# A nanobody against a DnaA C-terminal domain-containing protein

Target sequence: MKKLIITTISELLGFDGNEIFLKSRKQKYVFARQMSFYYLRNELFWTQIKIGELFDVDHATVIFGIKSFKTRLEIYNEDKIIYLKFKAVLKHGKIDEKELLSAFIIKNKRYLSENLKNYLTAAL

Starting nanobody: DVQLQASGGGSVQAGGSLRLSCVASQNISSFLSIGWYRQVPGSQRERVALILLPFILYAGSVEGRFTISRDNAKNSIYLQMNNLKPEDSAVYYCRARRDEIYWGQGTQVTVSS

The target is a chromosomal replication initiator DnaA C-terminal domain-containing protein from Flavobacteriaceae. Its site combines a helical stretch bearing Lys3, Thr7, Glu11 and Leu12 with another bearing Lys85, Ala88 and Val89, flanked by loop residues such as Asp16, Gly93 and Ile95. All structures and binding effects described here are computed, not measured in a laboratory.

Each step alters the parent sequence, the best nanobody so far. Numbering runs sequentially along each chain, without an antibody numbering scheme.

## The CDR2 and CDR3 loops

What happens on changing leucine 52 to glycine in CDR2? The predicted effect is strongly negative. Leu52 rests against the target's Glu11, Leu12 and Val89, spanning both helical stretches. Glycine has no side chain to fill that space, which may be why the variant cannot be placed reliably.

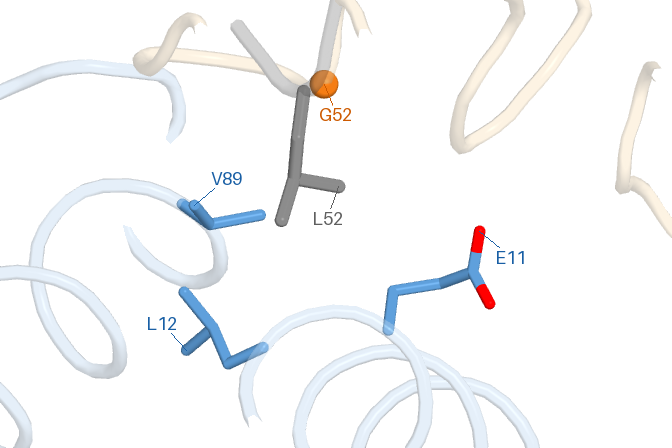
Leucine 52 to glycine on the parent's pose, near Glu11, Leu12 and Val89, with the old side chain gray, the new orange and target residues blue. Here and below, any dashes link polar atoms that lie close in one sampled model; the text goes by what most predictions agree on, which may be fewer bonds.

What about leucine 52 to tryptophan, with isoleucine 101 to methionine in CDR3? The pair is expected to reduce affinity greatly, and no dependable complex emerges. Tryptophan may crowd the leucine's space, but the change to Ile101, which touches the target's Asp16, could also contribute.

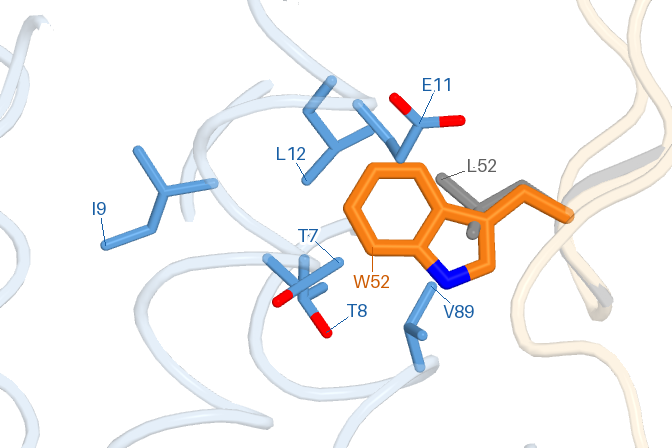
Leucine 52 to tryptophan on the parent's pose, near the target's Thr8, Glu11, Leu12 and Val89.

How do arginine 95 to lysine and arginine 97 to leucine fare in CDR3? This variant is a much poorer predicted binder, with an uncertain position on the target. Both arginines form salt bridges with the target's Glu11, and Arg95 also pairs with Asp16. Lysine is shorter and leucine uncharged, so either could disturb this network.

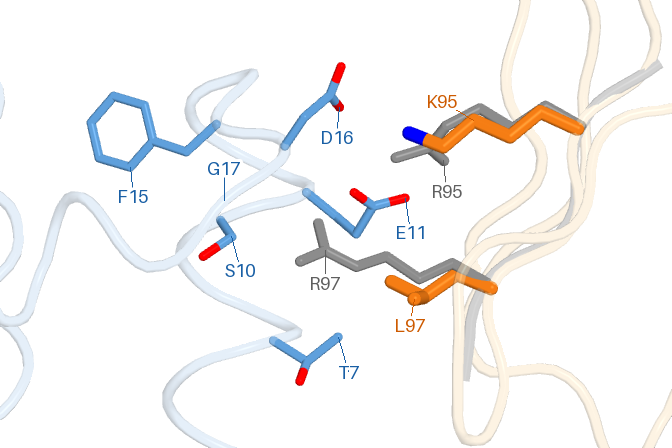
Arginine 95 to lysine and arginine 97 to leucine on the parent's pose, near the target's Thr7, Glu11 and Asp16.

What follows from phenylalanine 55 to tryptophan in CDR2, plus arginine 98 to tyrosine in CDR3? Predicted binding is essentially unchanged, so the parent stays. Like phenylalanine, tryptophan lies against the target's Lys85, Ala88 and Ile95. It gives up Val89 but reaches Leu100 and hydrogen-bonds to the Lys85 backbone. Either residue at 98 only grazes the target's Thr7.

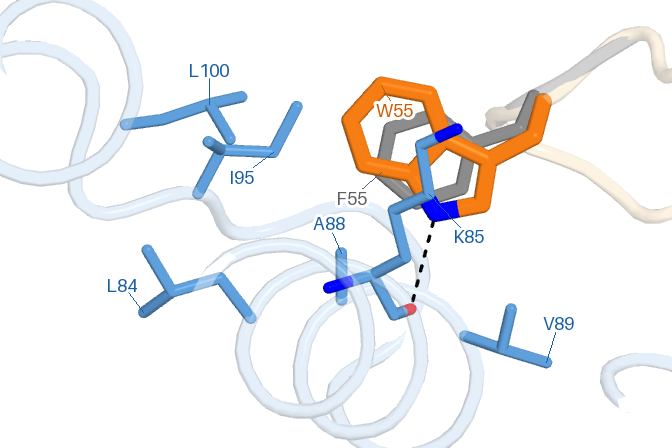
Phenylalanine 55 to tryptophan beside the target's Lys85, Ala88, Val89, Ile95 and Leu100.

What do arginine 97 to glutamine and arginine 98 to lysine do? Their predicted effect is negative. Gln97 still touches the target's Thr7 and Glu11, but lacks arginine's salt bridge to Glu11 and hydrogen bonds to the Phe15 and Asp16 backbone. Lys98 makes no lasting contact. The binder's Phe55 also loses Ile95, and its Asp99 loses a salt bridge to Lys3. The missing Arg97 bonds are a plausible cause, though not an isolated one.

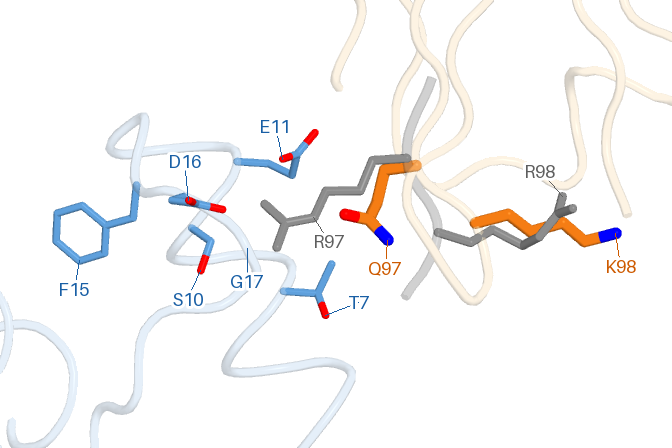
Arginine 97 to glutamine and arginine 98 to lysine near the target's Thr7, Glu11, Phe15 and Asp16.

And arginine 97 to lysine alone? It is expected to reduce affinity sharply, leaving no trustworthy binding arrangement. Positive charge is evidently not enough. Arginine's flat guanidinium group probably matters because it can engage the target's Glu11 and nearby backbone at once.

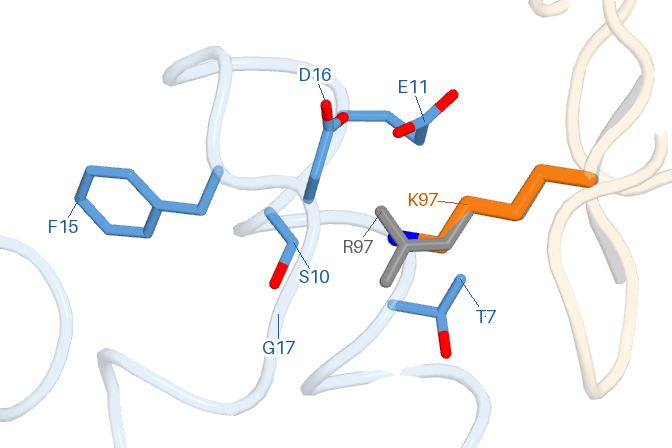
Arginine 97 to lysine on the parent's pose, near the target's Glu11, Phe15 and Asp16.

## CDR1 and the neighbouring loops

What comes of leucine 32 to glutamine and serine 33 to glutamate in CDR1? The result is a far poorer predicted binder that settles into no clear pose. In the parent, Leu32 touches the target's Thr7 and Ser33 hydrogen-bonds to Glu11. A glutamate at 33 would put like charges together, though the glutamine may share responsibility.

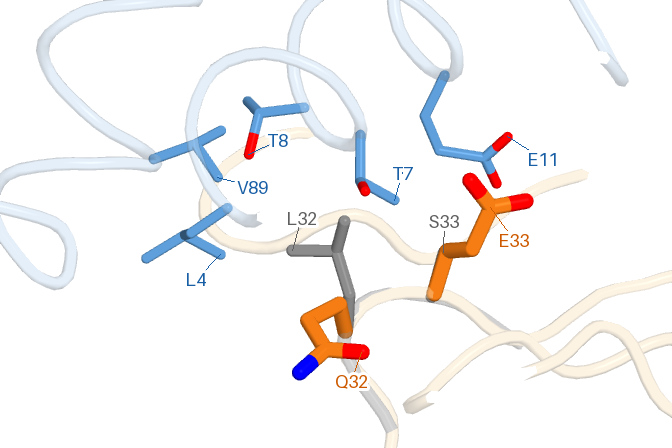
Leucine 32 to glutamine and serine 33 to glutamate on the parent's pose, near the target's Thr7 and Glu11.

How about serine 33 to lysine with leucine 52 to arginine? The predicted effect is heavily negative, and the docking is unreliable. Both new charges complement the target's Glu11 in principle. However, lysine may not fit where serine does, and arginine brings charge to the nonpolar Leu12 and Val89.

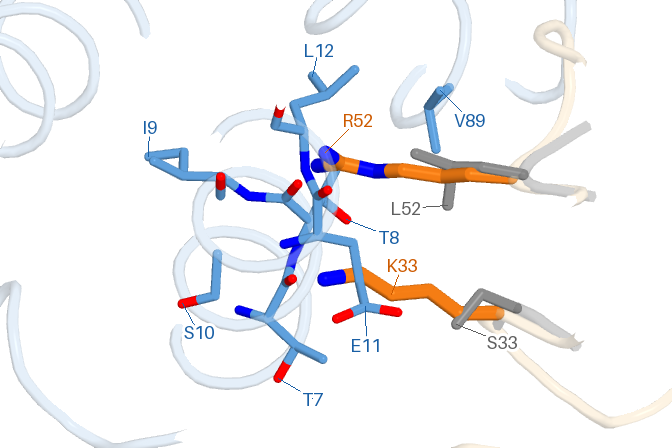
Serine 33 to lysine and leucine 52 to arginine on the parent's pose, near the target's Glu11, Leu12 and Val89.

What if the changes are leucine 32 to aspartate and, in CDR2, proline 54 to arginine? A large reduction in affinity is expected, with no credible complex. Pro54 nestles against the target's Ala88, Val89, Gly93 and Ile95, a nonpolar surface that may not suit arginine. Aspartate also replaces the hydrophobic contact with Thr7, so the cause is unresolved.

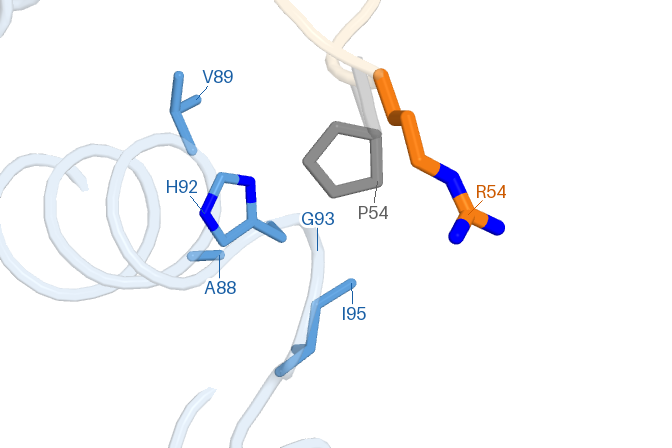
Proline 54 to arginine on the parent's pose, near the target's Ala88, Val89, Gly93 and Ile95.

Where do proline 54 to glutamate and arginine 95 to tyrosine lead? They give a better predicted binder, which becomes the parent sequence. Glu54 has no steady contact with the target. Tyr95 gives up the salt bridges to Glu11 and Asp16, instead lying against Glu11 and hydrogen-bonding to it.

The nanobody also shifts. Its Leu53 gains the target's Ala88 and Val89, and framework Arg47 gains a hydrogen bond to the Leu12 backbone. Meanwhile Leu32 leaves Thr7, Ser33 stops packing against Glu11, and Phe55 leaves Val89. The new seating may explain the gain, but neither change can take sole credit.

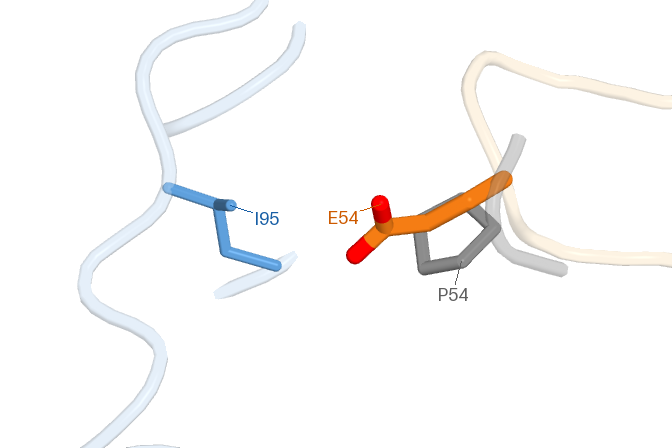
Proline 54 to glutamate near the target's Ile95, with the earlier binder overlaid on the variant's pose.

## The surface around the target's Glu11 and Val89

What does leucine 52 to glutamate do to this parent? Its predicted effect is strongly negative, and the model finds no convincing placement. Leu52 still covers the target's Glu11, Leu12 and Val89, so glutamate would probably bury a charge next to another acid.

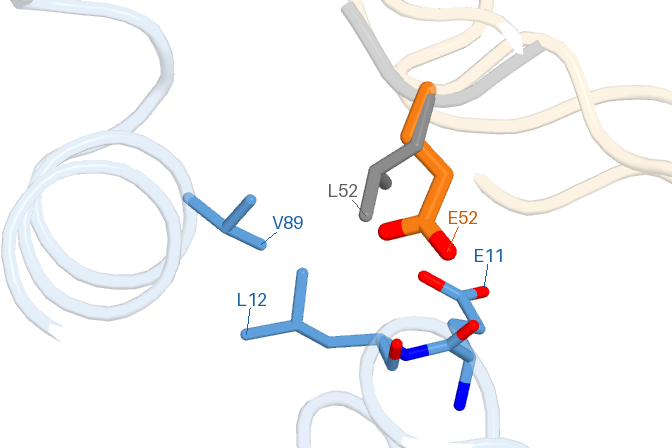
Leucine 52 to glutamate on the parent's pose, near the target's Glu11, Leu12 and Val89.

How do leucine 53 to isoleucine in CDR2 and tyrosine 95 to leucine compare with the parent? They make a much poorer predicted binder whose pose is unresolved. Leucine cannot supply tyrosine's hydrogen bond to the target's Glu11, and isoleucine's different branching may fit Ala88 and Val89 less well.

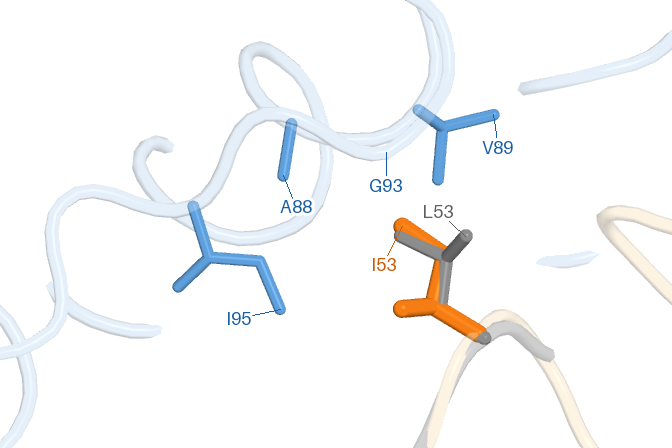
Leucine 53 to isoleucine beside the target's Ala88, Val89, Gly93 and Ile95.

What about leucine 53 to valine and leucine 57 to asparagine, both in CDR2? These are expected to reduce affinity. The shorter Val53 keeps the target's Val89 but loses Ala88. Asn57 trades packing on Leu12 for hydrogen bonds to the Glu11 and Leu12 backbone, while the binder's Arg47 loses its bonds to that backbone. Phe55 regains Val89 and Arg97 bonds to the target's Thr8, but these gains apparently do not compensate.

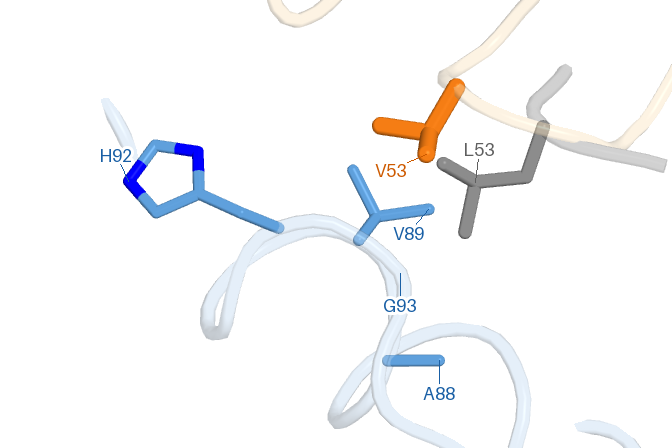
Leucine 53 to valine beside the target's Ala88, Val89, His92 and Gly93.

What happens with leucine 32 to tryptophan? The predicted effect is large and negative. Leu32 now touches the target's His92, whereas tryptophan lies against Lys3, Leu4 and Thr7 in a shifted pose. Ser33 regains packing on Glu11, Phe55 regains Val89, and the Arg98 backbone bonds to Thr7. However, Arg47 loses its bond to Leu12, Leu53 loses Ala88 and Phe55 loses Lys85. The bulky ring seems to draw the nanobody out of a more favorable seat.

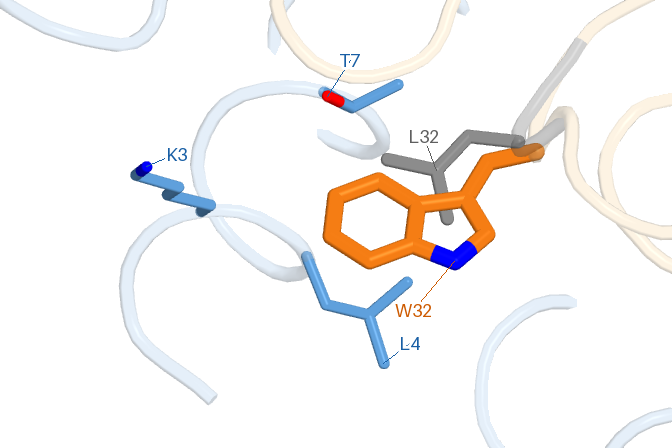
Leucine 32 to tryptophan near the target's Lys3, Leu4 and Thr7, with the parent overlaid on the variant's pose.

And leucine 50 to methionine in CDR2, with leucine 52 to glycine? Affinity is expected to fall steeply, and no firm pose results. Both leucines touch the target's Glu11. Glycine alone was very damaging in the starting design, so it could account for this result, leaving methionine's effect unknown.

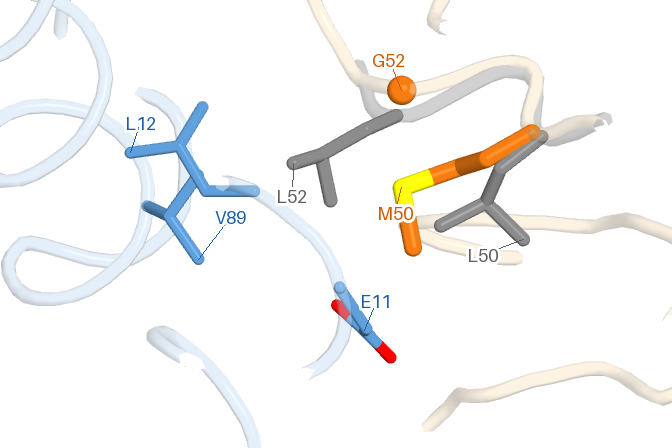
Leucine 50 to methionine and leucine 52 to glycine on the parent's pose, near the target's Glu11, Leu12 and Val89.

How does phenylalanine 55 to tryptophan fare by itself? It is expected to enhance affinity and is carried into the parent sequence. Both rings contact the target's Lys85 and Ile95, so the contacts alone do not explain the gain, though the broader ring may cover them better. Its earlier neutral showing involved a different parent and an accompanying change.

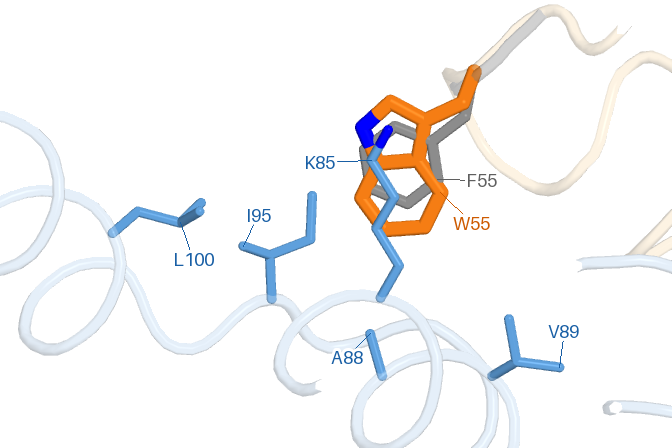
Phenylalanine 55 to tryptophan beside the target's Lys85, Ala88, Ile95 and Leu100.

What do leucine 32 to histidine and leucine 52 to isoleucine bring? The variant is a far poorer predicted binder. His32 keeps the target's His92, adding a hydrogen bond to its backbone and contact with Gly93. Ile52 retains Glu11 but loses Leu12 and Val89. That lost packing is the likelier cause, although the changes are not separated.

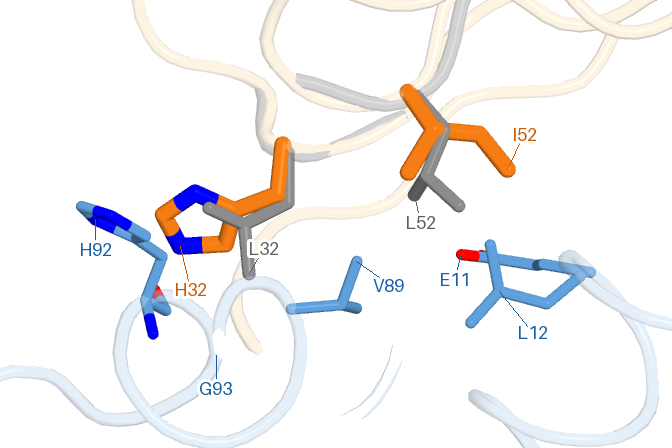
Leucine 32 to histidine and leucine 52 to isoleucine near the target's Glu11, Leu12, Val89 and His92, with the parent overlaid on the variant's pose.

What does leucine 52 to glutamate do with Trp55 present? The predicted effect is again strongly negative, without a reliable complex. An acid presumably remains ill suited to the space between the target's Glu11, Leu12 and Val89.

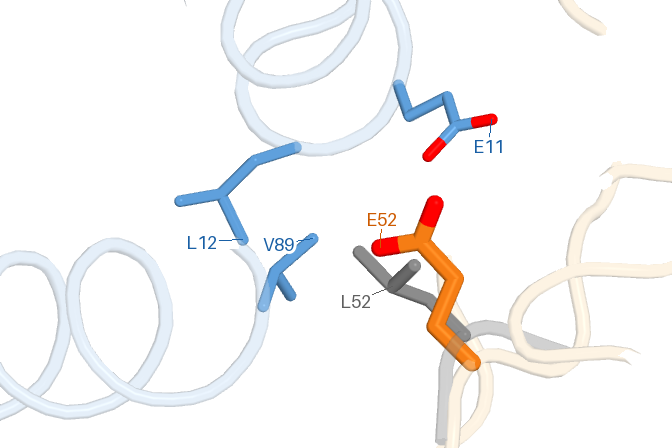
Leucine 52 to glutamate on the parent's pose, beside the target's Glu11, Leu12 and Val89.

How does tyrosine 95 to leucine behave alone? It is expected to reduce affinity greatly. Leucine loses the hydrogen bond to the target's Glu11 and scarcely reaches that residue. The binder's Arg47 also loses Gly14 and its Leu12 backbone bond, while Asp99 gains a bond to His92. Tyrosine's reach and hydroxyl both appear useful here.

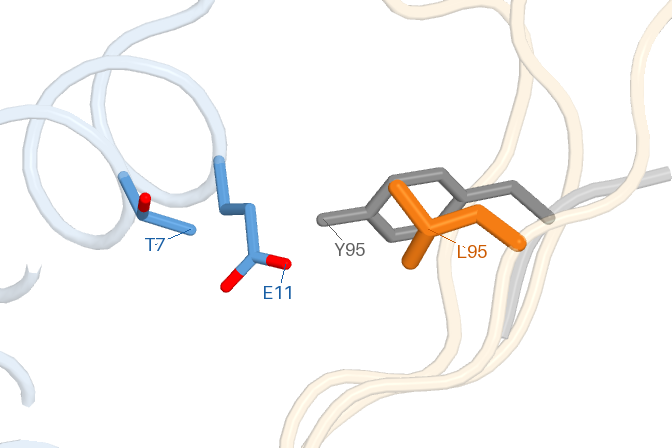
Tyrosine 95 to leucine near the target's Thr7 and Glu11.

## The whole interface

The best design carries proline 54 to glutamate, phenylalanine 55 to tryptophan and arginine 95 to tyrosine. It is a far better predicted binder than the starting nanobody, and its interface is modelled with moderate confidence.

Final nanobody: DVQLQASGGGSVQAGGSLRLSCVASQNISSFLSIGWYRQVPGSQRERVALILLEWILYAGSVEGRFTISRDNAKNSIYLQMNNLKPEDSAVYYCYARRDEIYWGQGTQVTVSS

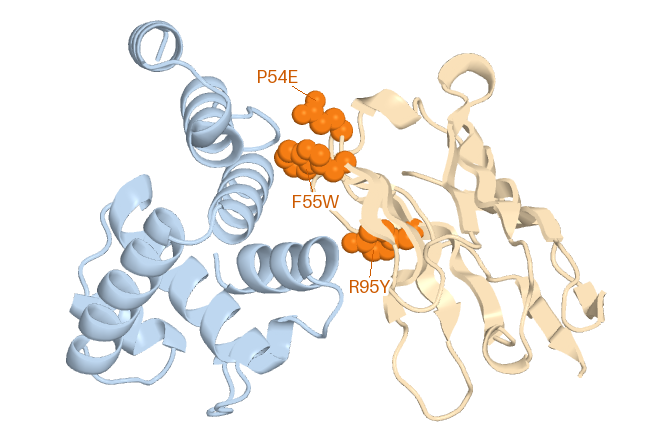
The final complex, with the target pale blue, the binder pale orange and side chains differing from the start as orange spheres.

The predictions favor surrounding the target's Glu11 with well-fitted partners: Arg97 for a salt bridge, Tyr95 and the small Ser33 for hydrogen bonds, and Leu50 for packing. Framework Arg47 holds the Glu11 and Leu12 backbone.

Beside this polar centre, they favor nonpolar side chains of the right shape. The binder's Leu52 spans the target's Leu12 and Val89, Leu53 covers Ala88, Val89 and Gly93, Leu57 meets Leu12, and Trp55 lies against Lys85 and Ile95.

They disfavor every replacement tried for Leu52 or Arg97, as well as leucine at 95 and tryptophan at 32. Long, charged residues at 33 also look risky, though they appear only in paired changes. Above all, the predictions argue against adding contacts at the expense of the Glu11 network or the hydrophobic packing beside it.